# Sequence changes in a minibinder against an FCD domain-containing protein

The target was an FCD domain-containing protein from Actinomycetes.

Target sequence: MAKVVLRLAIERGDLDWEARVRAAHHRLARTPLYAPEEGEYLSSAWSQAHRAFRRALLEGCGNPVLLDAFDRMWTASELGRRWSAHRTPDRDVADEHRQLEEATLARDADTAIDVLTRHLALTATVLAGPKTGSP

Starting binder: SSEAEKELERLFFIILRGLDELLFGDGDFEEVSELMESSLDKILEIASEGDPEIVSSAKDWKNEFQKLKRALEALQ

Backbone model:
Amino acid sequence: MAKVVLRLAIERGDLDWEARVRAAHHRLARTPLYAPEEGEYLSSAWSQAHRAFRRALLEGCGNPVLLDAFDRMWTASELGRRWSAHRTPDRDVADEHRQLEEATLARDADTAIDVLTRHLALTATVLAGPKTGSP
Amino acid sequence: SSEAEKELERLFFIILRGLDELLFGDGDFEEVSELMESSLDKILEIASEGDPEIVSSAKDWKNEFQKLKRALEALQ
């Protein structure tokens, strides 16, 4: 049985949650994607805003164990992100995040998941290699 | 070591994508979880003679991932 935390967040989220999602998206949208001193990595400020947006989306689930697990897993991934070098695809990631916010706040879980599924597929397709692409 | 670095990069990408599929997507829980776990094991194998921060991070990830799996299994 599929267990989709985003569906749960959309089902359970209240008005305070909606406000937090909008605020987190606003900050992300205003944060520069790249910083010259960080080479091929996404900027630290953007990465932090991106984490905050993803967390805000899930906060509607009302499950503190899952949210704590998200925080710990994301922190553990930061070293791997420094270790992996990859080109960010030339695509409109900001528009993808806007669509995700819009569908989430419309409580349209199917559309929200579909936006994210297309986002993941595009990332995999753009990354080189006939197998699983690298970053 | 350049080959090892590229393989580590690929494995970390698989794990990050898997996390997104479990939390935000409709990915098959067992299939995605197995891929992430095998990728973590391979990271540990490759990094065992190299960077202790990578080894420590991968071990922490494995431990926290087991907690996430239990929480997702309990999710109603």
């Amino acid at each position: 049985m599929a267990k989709v935390v985003l569906r749960l967040a959309i089902e359970r989220g209240d008005l305070d949650w909606e406000a937090r999602v909008r605020a987190a998206h606003h900050r992300l949208a205003r944060t520069p994607l790249y910083a010259p001193e960080e080479g091929e990595y996404l900027s630290s400020a953007w990465s932090q805003a991106h984490r905050a947006f993803r967390r805000a989306l899930l906060e509607g689930c009302g499950n503190p164990v899952l949210l704590d697990a998200f925080d710990r897993m994301w922190t553990a991934s930061e070293l791997g992100r420094r270790w992996s070098a990859h080109r960010t695809p030339d695509r409109d990631v900001a528009d993808e995040h806007r669509q995700l916010e819009e569908a989430t706040l419309a409580r349209d879980a199917d559309t929200a998941i579909d936006v994210l599924t297309r986002h993941l597929a595009l990332t995999a397709t753009v990354l080189a290699g006939p197998k699983t692409g690298s970053p | 070591s350049s080959e090892a670095e590229k393989e580590l990069e690929r494995l970390f990408f698989i794990i990050l994508r898997g996390l997104d599929e479990l939390l935000f997507g409709d990915g098959d829980f067992e299939e995605v979880s197995e891929l992430m776990e095998s990728s973590l094991d391979k990271i540990l194998e490759i990094a065992s003679e190299g960077d202790p921060e990578i080894v420590s991070s991968a071990k922490d990830w494995k431990n926290e991932f087991q907690k996430l799996k239990r929480a997702l299994e309990a999710l109603q």

All structures and effects on binding described here were computed, and none was measured.

(1) D20E+D26E lengthened two acidic side chains of the binder. D20 had formed a salt bridge with target R54 beside L120, while D26, in a loop, had paired with target R7 and touched I113. Binding-wise, the variant was predicted to be impaired, and the starting design remained the current lead. The glutamates kept these interactions, and E26 also reached target V4, so the contacts did not explain the decline.

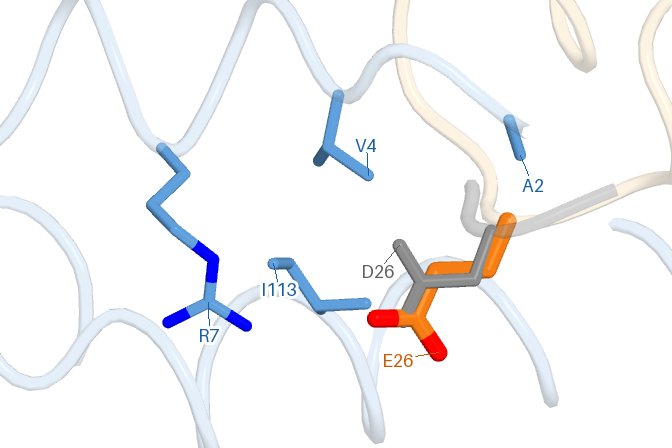
D26E near target V4, R7 and I113, with the old side chain in gray, the new one in orange and target residues in blue. Each close-up shows one of several predicted models, with close polar atoms joined by dashes; a bond that most other predictions lack is treated as absent in the text.

(2) E5L+D26E altered E5, which grazed target W83 from the first helix, and D26, the partner of target R7. Introduced into the binder, the pair compromised predicted affinity and was discarded. The variant could not be placed reliably on the target. D26E was common to this variant and the last, but its own effect was not isolated.

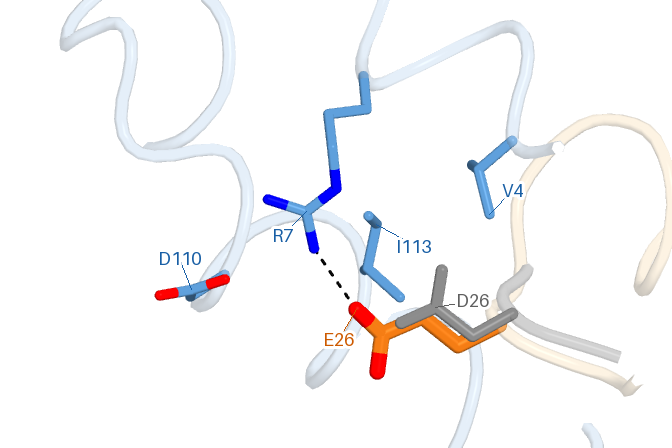
D26E with target V4, R7, D110 and I113.

(3) L8R+F13K put positive charges into the first helix, where binder L8 had rested on target W83 and F13 on target T123 and L127. The combination was a predicted setback for binding and was dropped. Its docking was uncertain, although a loss of nonpolar packing was a plausible cause.

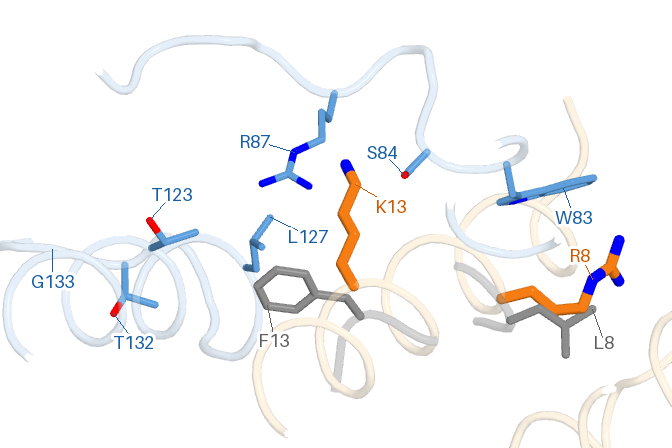
L8R+F13K with target W83, S84, T123 and L127.

(4) D51F+I54V changed loop residue D51, which had no consistent target contact, and I54, which leaned on target W83 from the third helix. Binding-wise, the variant was predicted to be greatly improved, and it became the current lead. V54 met target L79, while F51 still lacked a steady partner. Binder W61 gained a hydrogen bond to target S77, and binder E64 reached M73 but lost its salt bridge to R72. The third helix may have settled into a better fit, though neither change could be credited alone.

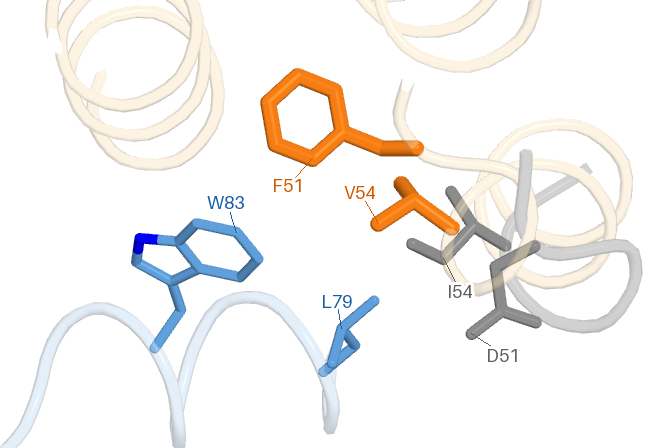
D51F+I54V with target L79 and W83.

(5) E9R+L75Y replaced E9, which lay against target W83, and L75, which touched target L8 from the end of the third helix. Introduced into the binder, the changes lowered predicted affinity and were not kept. R9 retained W83, Y75 added target L66, binder F24 reached target F70, and binder D26 regained its salt bridge with R7. These added contacts left the decline unexplained.

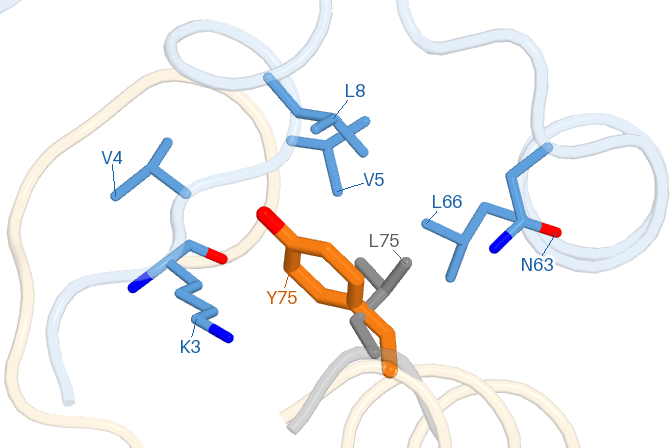
L75Y with target K3, V5, L8 and L66.

(6) E64M removed a charge from the third helix, where E64 had lain against target R72, M73 and A76. The change was a large predicted setback for binding and was rejected. No dependable binding arrangement emerged. Although the current lead lacked a salt bridge here, a negative charge near R72 probably still helped, and a nonpolar chain of similar length could not supply it.

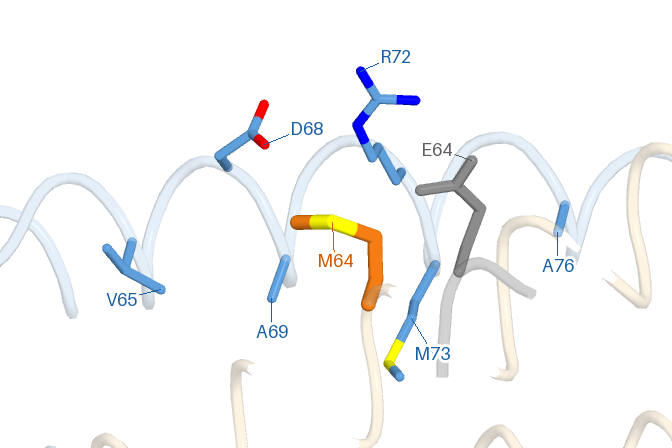
E64M with target R72, M73 and A76.

(7) L19N+E64R changed L19, which touched target M73 from the first helix, and reversed the charge of E64 beside target R72, M73 and A76. Binding-wise, the variant was predicted to be severely impaired, and it was set aside. Its position on the target was poorly defined. Repulsion between R64 and target R72 would fit the result for E64M, but L19N may also have contributed.

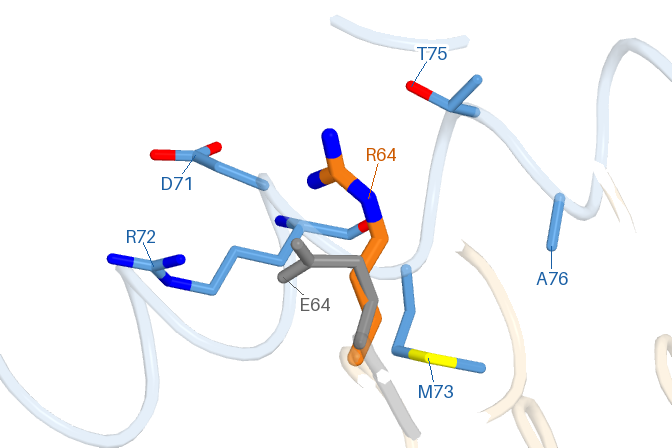
E64R with target R72, M73 and A76.

(8) D26F+E30L made two acidic positions hydrophobic. D26 had touched target I113, and E30, in the second helix, had no regular target partner. Introduced into the binder, the pair sharply reduced predicted affinity and was discarded. F26 spread across target I113, L116, T117 and L120, while L30 made no lasting contact. Binder E21 lost target L120, and binder L23 lost its packing and backbone hydrogen bond with target V5. The ring may have gained its contacts by displacing neighboring parts of the binder.

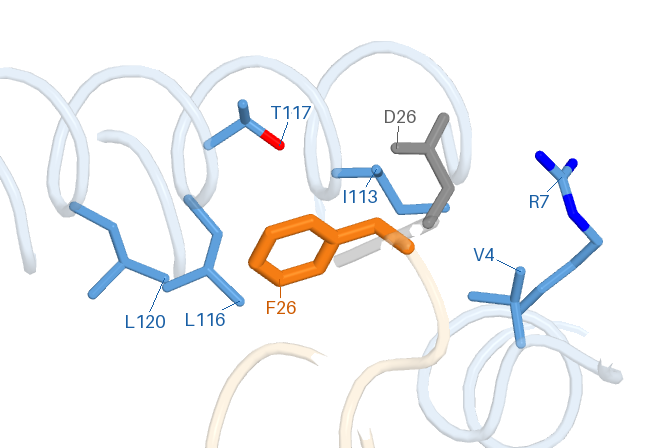
D26F with target I113, L116, T117 and L120.

(9) E5R reversed the charge of a first-helix residue that had only brushed target W83. The change was a predicted improvement for binding and was carried into the current lead. R5 lay against W83, although binder L23 lost its backbone hydrogen bond to target V5. Arginine can rest its flat, positively charged end on a tryptophan ring, which probably suited this position better than glutamate did.

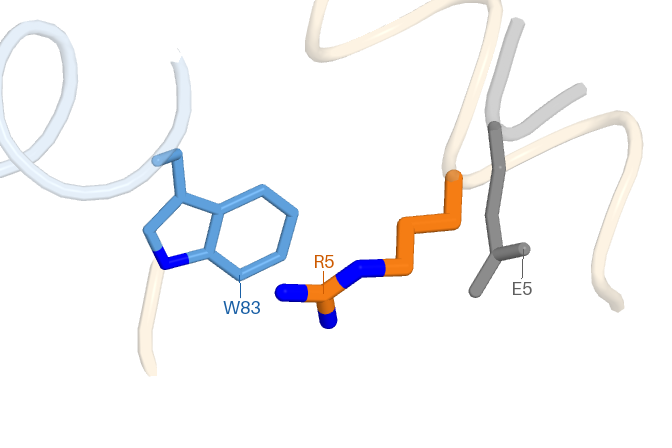
E5R with target W83.

(10) D20E, this time alone, lengthened the aspartate that paired with target R54 and touched L120. Binding-wise, the variant was predicted to be strongly impaired, and the lead was retained. E20 kept the salt bridge and the packing, so the contacts themselves offered no explanation. Because the charge was unchanged, the result suggested that this site had little room for an extra methylene group.

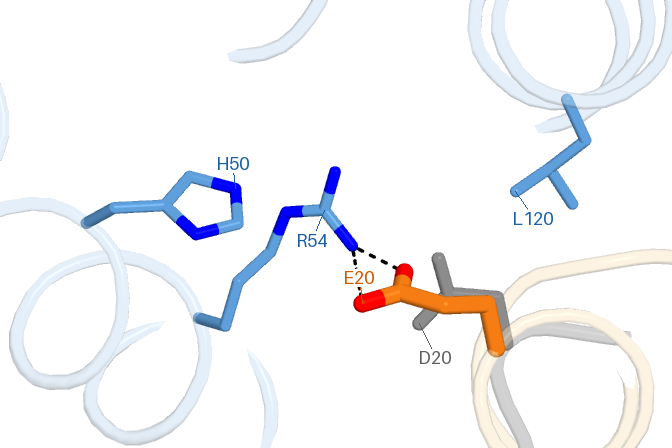
D20E with target H50, R54 and L120.

(11) L19K+D20N added a positive charge at L19, next to target M73, and neutralized D20, the partner of target R54. Introduced into the binder, the pair severely compromised predicted affinity and was dropped. K19 still touched M73, and N20 stayed against L120 but made only a neutral hydrogen bond with R54. Binder L23 recovered its backbone bond to target V5. Loss of the salt bridge was a likely cause, possibly compounded by placing lysine near the target's arginines.

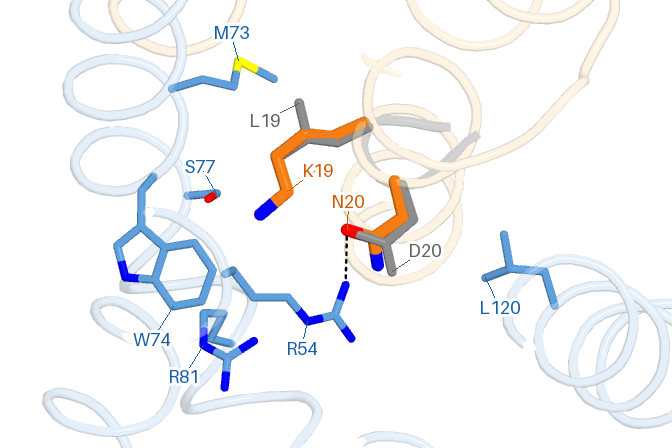
L19K+D20N with target R54, M73, R81 and L120.

(12) V54Y enlarged a third-helix residue that sat against target L79 and W83. The change was a predicted setback for binding and was not adopted. Y54 touched the same residues, binder F12 gained target L79, and binder L23 regained its backbone bond to target V5. No lost contact accounted for the result, although a compact side chain may fit this spot more comfortably than a ring.

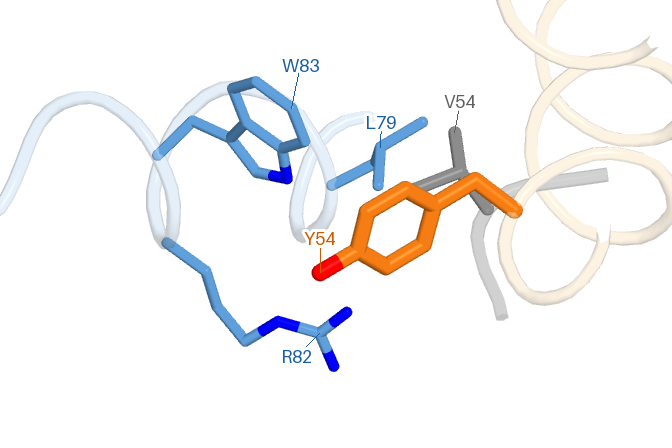
V54Y with target L79, R82 and W83.

(13) E9D+F51Y shortened E9, which touched target W83 and H86, and added a hydroxyl to F51, which in the current lead rested on W83. Binding-wise, the variant was predicted to be greatly impaired, and it was rejected. Y51 stayed on W83, whereas D9 traded its packing for a hydrogen bond to that residue. Binder S57 gained a bond to the backbone of target A76, but binder W61 lost target S77 and G80, and L75 lost target L8. The pair may have shifted the third helix unfavorably.

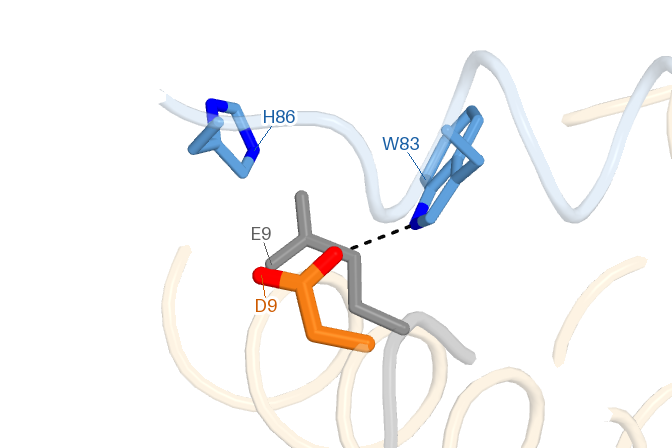
E9D with target W83 and H86.

(14) L19Q+F29L changed L19, in contact with target M73, and second-helix residue F29, which skimmed target M1. Introduced into the binder, the pair improved predicted affinity, and the variant became the current lead. Q19 kept M73, while L29 had no persistent target contact. Binder F12 and E53 gained target L79 as V54 lost it. Binder S57 bonded to the backbone of target A76, and W61 lost its hydrogen bond to S77. Glutamine may offer enough length to reach M73 without lysine's charge, but its effect was not separated from that of F29L.

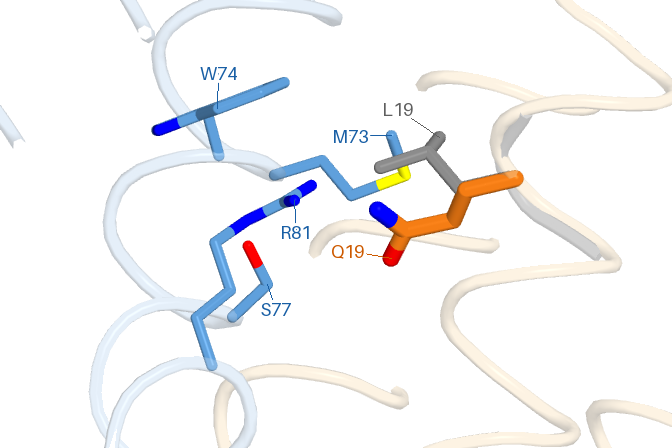
L19Q with target M73, W74, S77 and R81.

(15) F12Q removed a first-helix aromatic ring that covered target L79, G80 and W83. The change was a large predicted setback for binding and was discarded. Q12 kept G80 and W83 but not L79. Binder R5 and F51 also lost W83, and E53 lost L79. Glycine leaves room on a helix surface for a broad ring, and F12 probably both filled that space and supported the surrounding contacts.

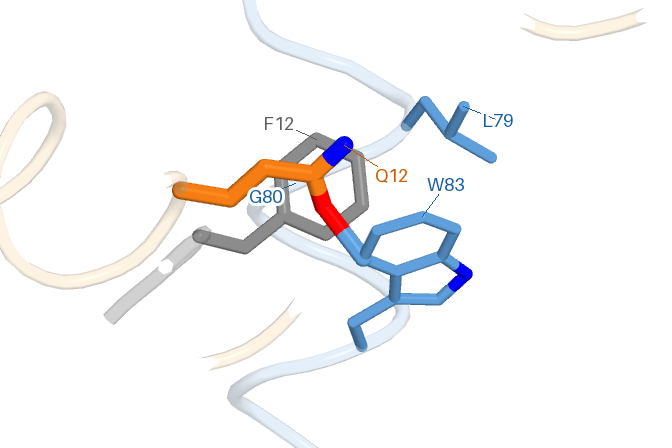
F12Q with target L79, G80 and W83.

(16) L23A+L68E replaced two leucines. L23 had nestled against target L58 and F70, with a backbone hydrogen bond to L6, and L68 had touched target A69 and M73 from the third helix. Binding-wise, the variant was predicted to be severely impaired, and the lead stood. The complex was too uncertain for contacts to be assigned. A cavity at position 23, a charge against a nonpolar surface at position 68, or both could have been responsible.

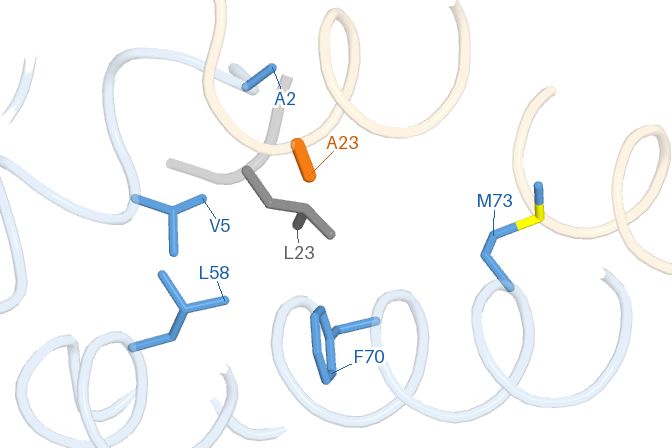
L23A with target V5, L58, F70 and M73.

(17) E9I+F13R changed E9, which touched target W83 and now formed a salt bridge with R87, and F13, which lay on target S84, T123 and L127. Introduced into the binder, the pair left predicted affinity about the same and was not carried forward. I9 kept W83 without the salt bridge. R13 left T123 and L127 but stayed against S84, hydrogen bonding to its backbone and to target H86. The new polar interactions may have offset those lost.

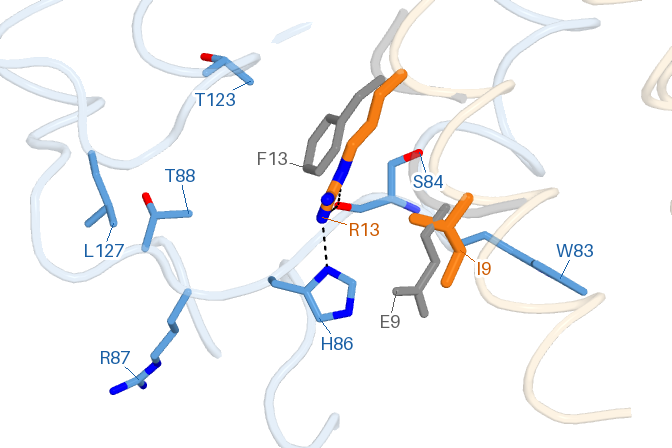
E9I+F13R with target W83, S84, H86, R87, T123 and L127.

(18) E9Y+D20Q neutralized E9, which contacted target W83 and R87, and D20, which contacted target R54 and L120. The combination was a major predicted setback for binding and was dropped. Y9 kept W83, and Q20 touched L120 and hydrogen bonded to R54, but neither could form a salt bridge. Target L79 passed from binder F12 and E53 to V54, and binder S57 lost its bond to target A76. Given the earlier variants, D20Q was the likelier cause, being both longer than aspartate and uncharged.

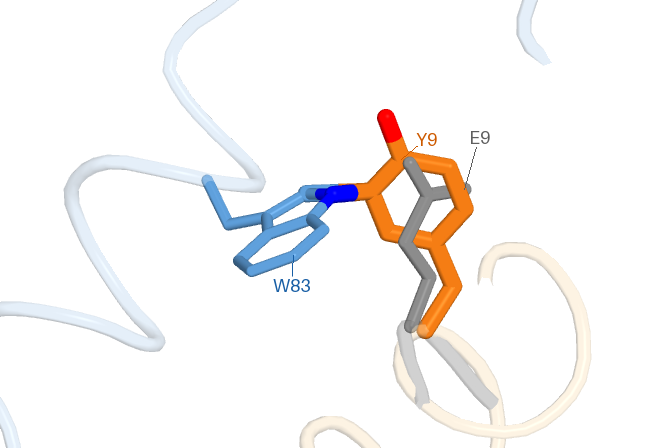
E9Y with target W83, with the old binder laid onto the new pose.

(19) E9A+F12I reduced the size of E9, beside target W83 and R87, and of F12, over target L79, G80 and W83. Binding-wise, the variant was predicted to be impaired, and it was not kept. A9 scarcely reached W83 and lacked the salt bridge, while I12 retained G80 and W83 but missed L79. Binder D26 picked up target I113. Thinner coverage of this patch was the likely cause, consistent with F12Q.

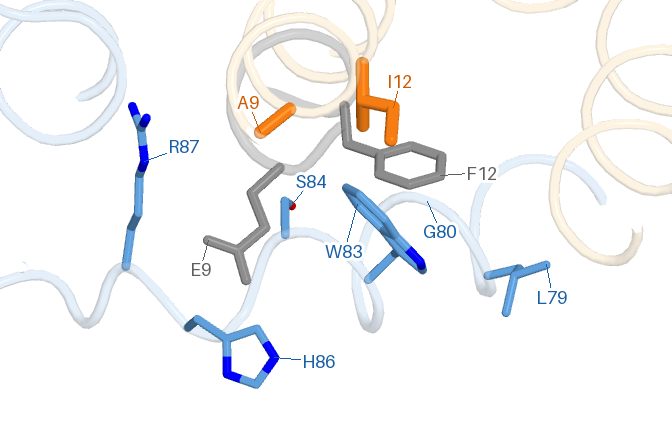
E9A+F12I with target L79, G80, W83 and R87.

The best design overall was variant 14, which carried E5R+L19Q+F29L+D51F+I54V. It was predicted to bind far better than the starting design, and its interface was modelled with confidence.

Final binder: SSEARKELERLFFIILRGQDELLFGDGDLEEVSELMESSLDKILEIASEGFPEVVSSAKDWKNEFQKLKRALEALQ

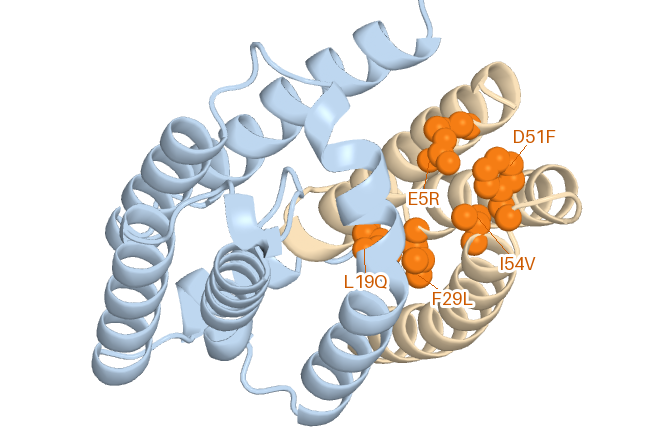
The whole final complex, with the target in pale blue, the binder in pale orange and the side chains that differ from the start as orange spheres.

The predictions favored a binder that surrounded target W83 and paired acidic residues with target arginines. Single changes gave the clearest evidence: aspartate at binder position 20 facing R54, glutamate at 64 near R72, phenylalanine at 12 across L79, G80 and W83, arginine at 5 against W83, and valine rather than tyrosine at 54. Phenylalanine at 51, on W83, and glutamine at 19, on M73, belonged to favorable pairs but were not tested alone. Positions 9 and 13 tolerated joint replacement by isoleucine and arginine.

Nonpolar residues carried much of the remaining modelled interface. Binder L23 and F24 covered the target patch of L6, L57, L58, F70 and L116, while binder W61, F65, L68, A71 and L72 ran along the target helix from L66 to S77. Of these, only L23 and L68 were changed, and only together. The predictions argued against lengthening or neutralizing binder D20, removing the charge of E64, or giving up the ring of F12, and less directly against trimming L23, charging L68 or placing a bulky ring at 26. Added contacts alone did not reliably bring better predicted binding.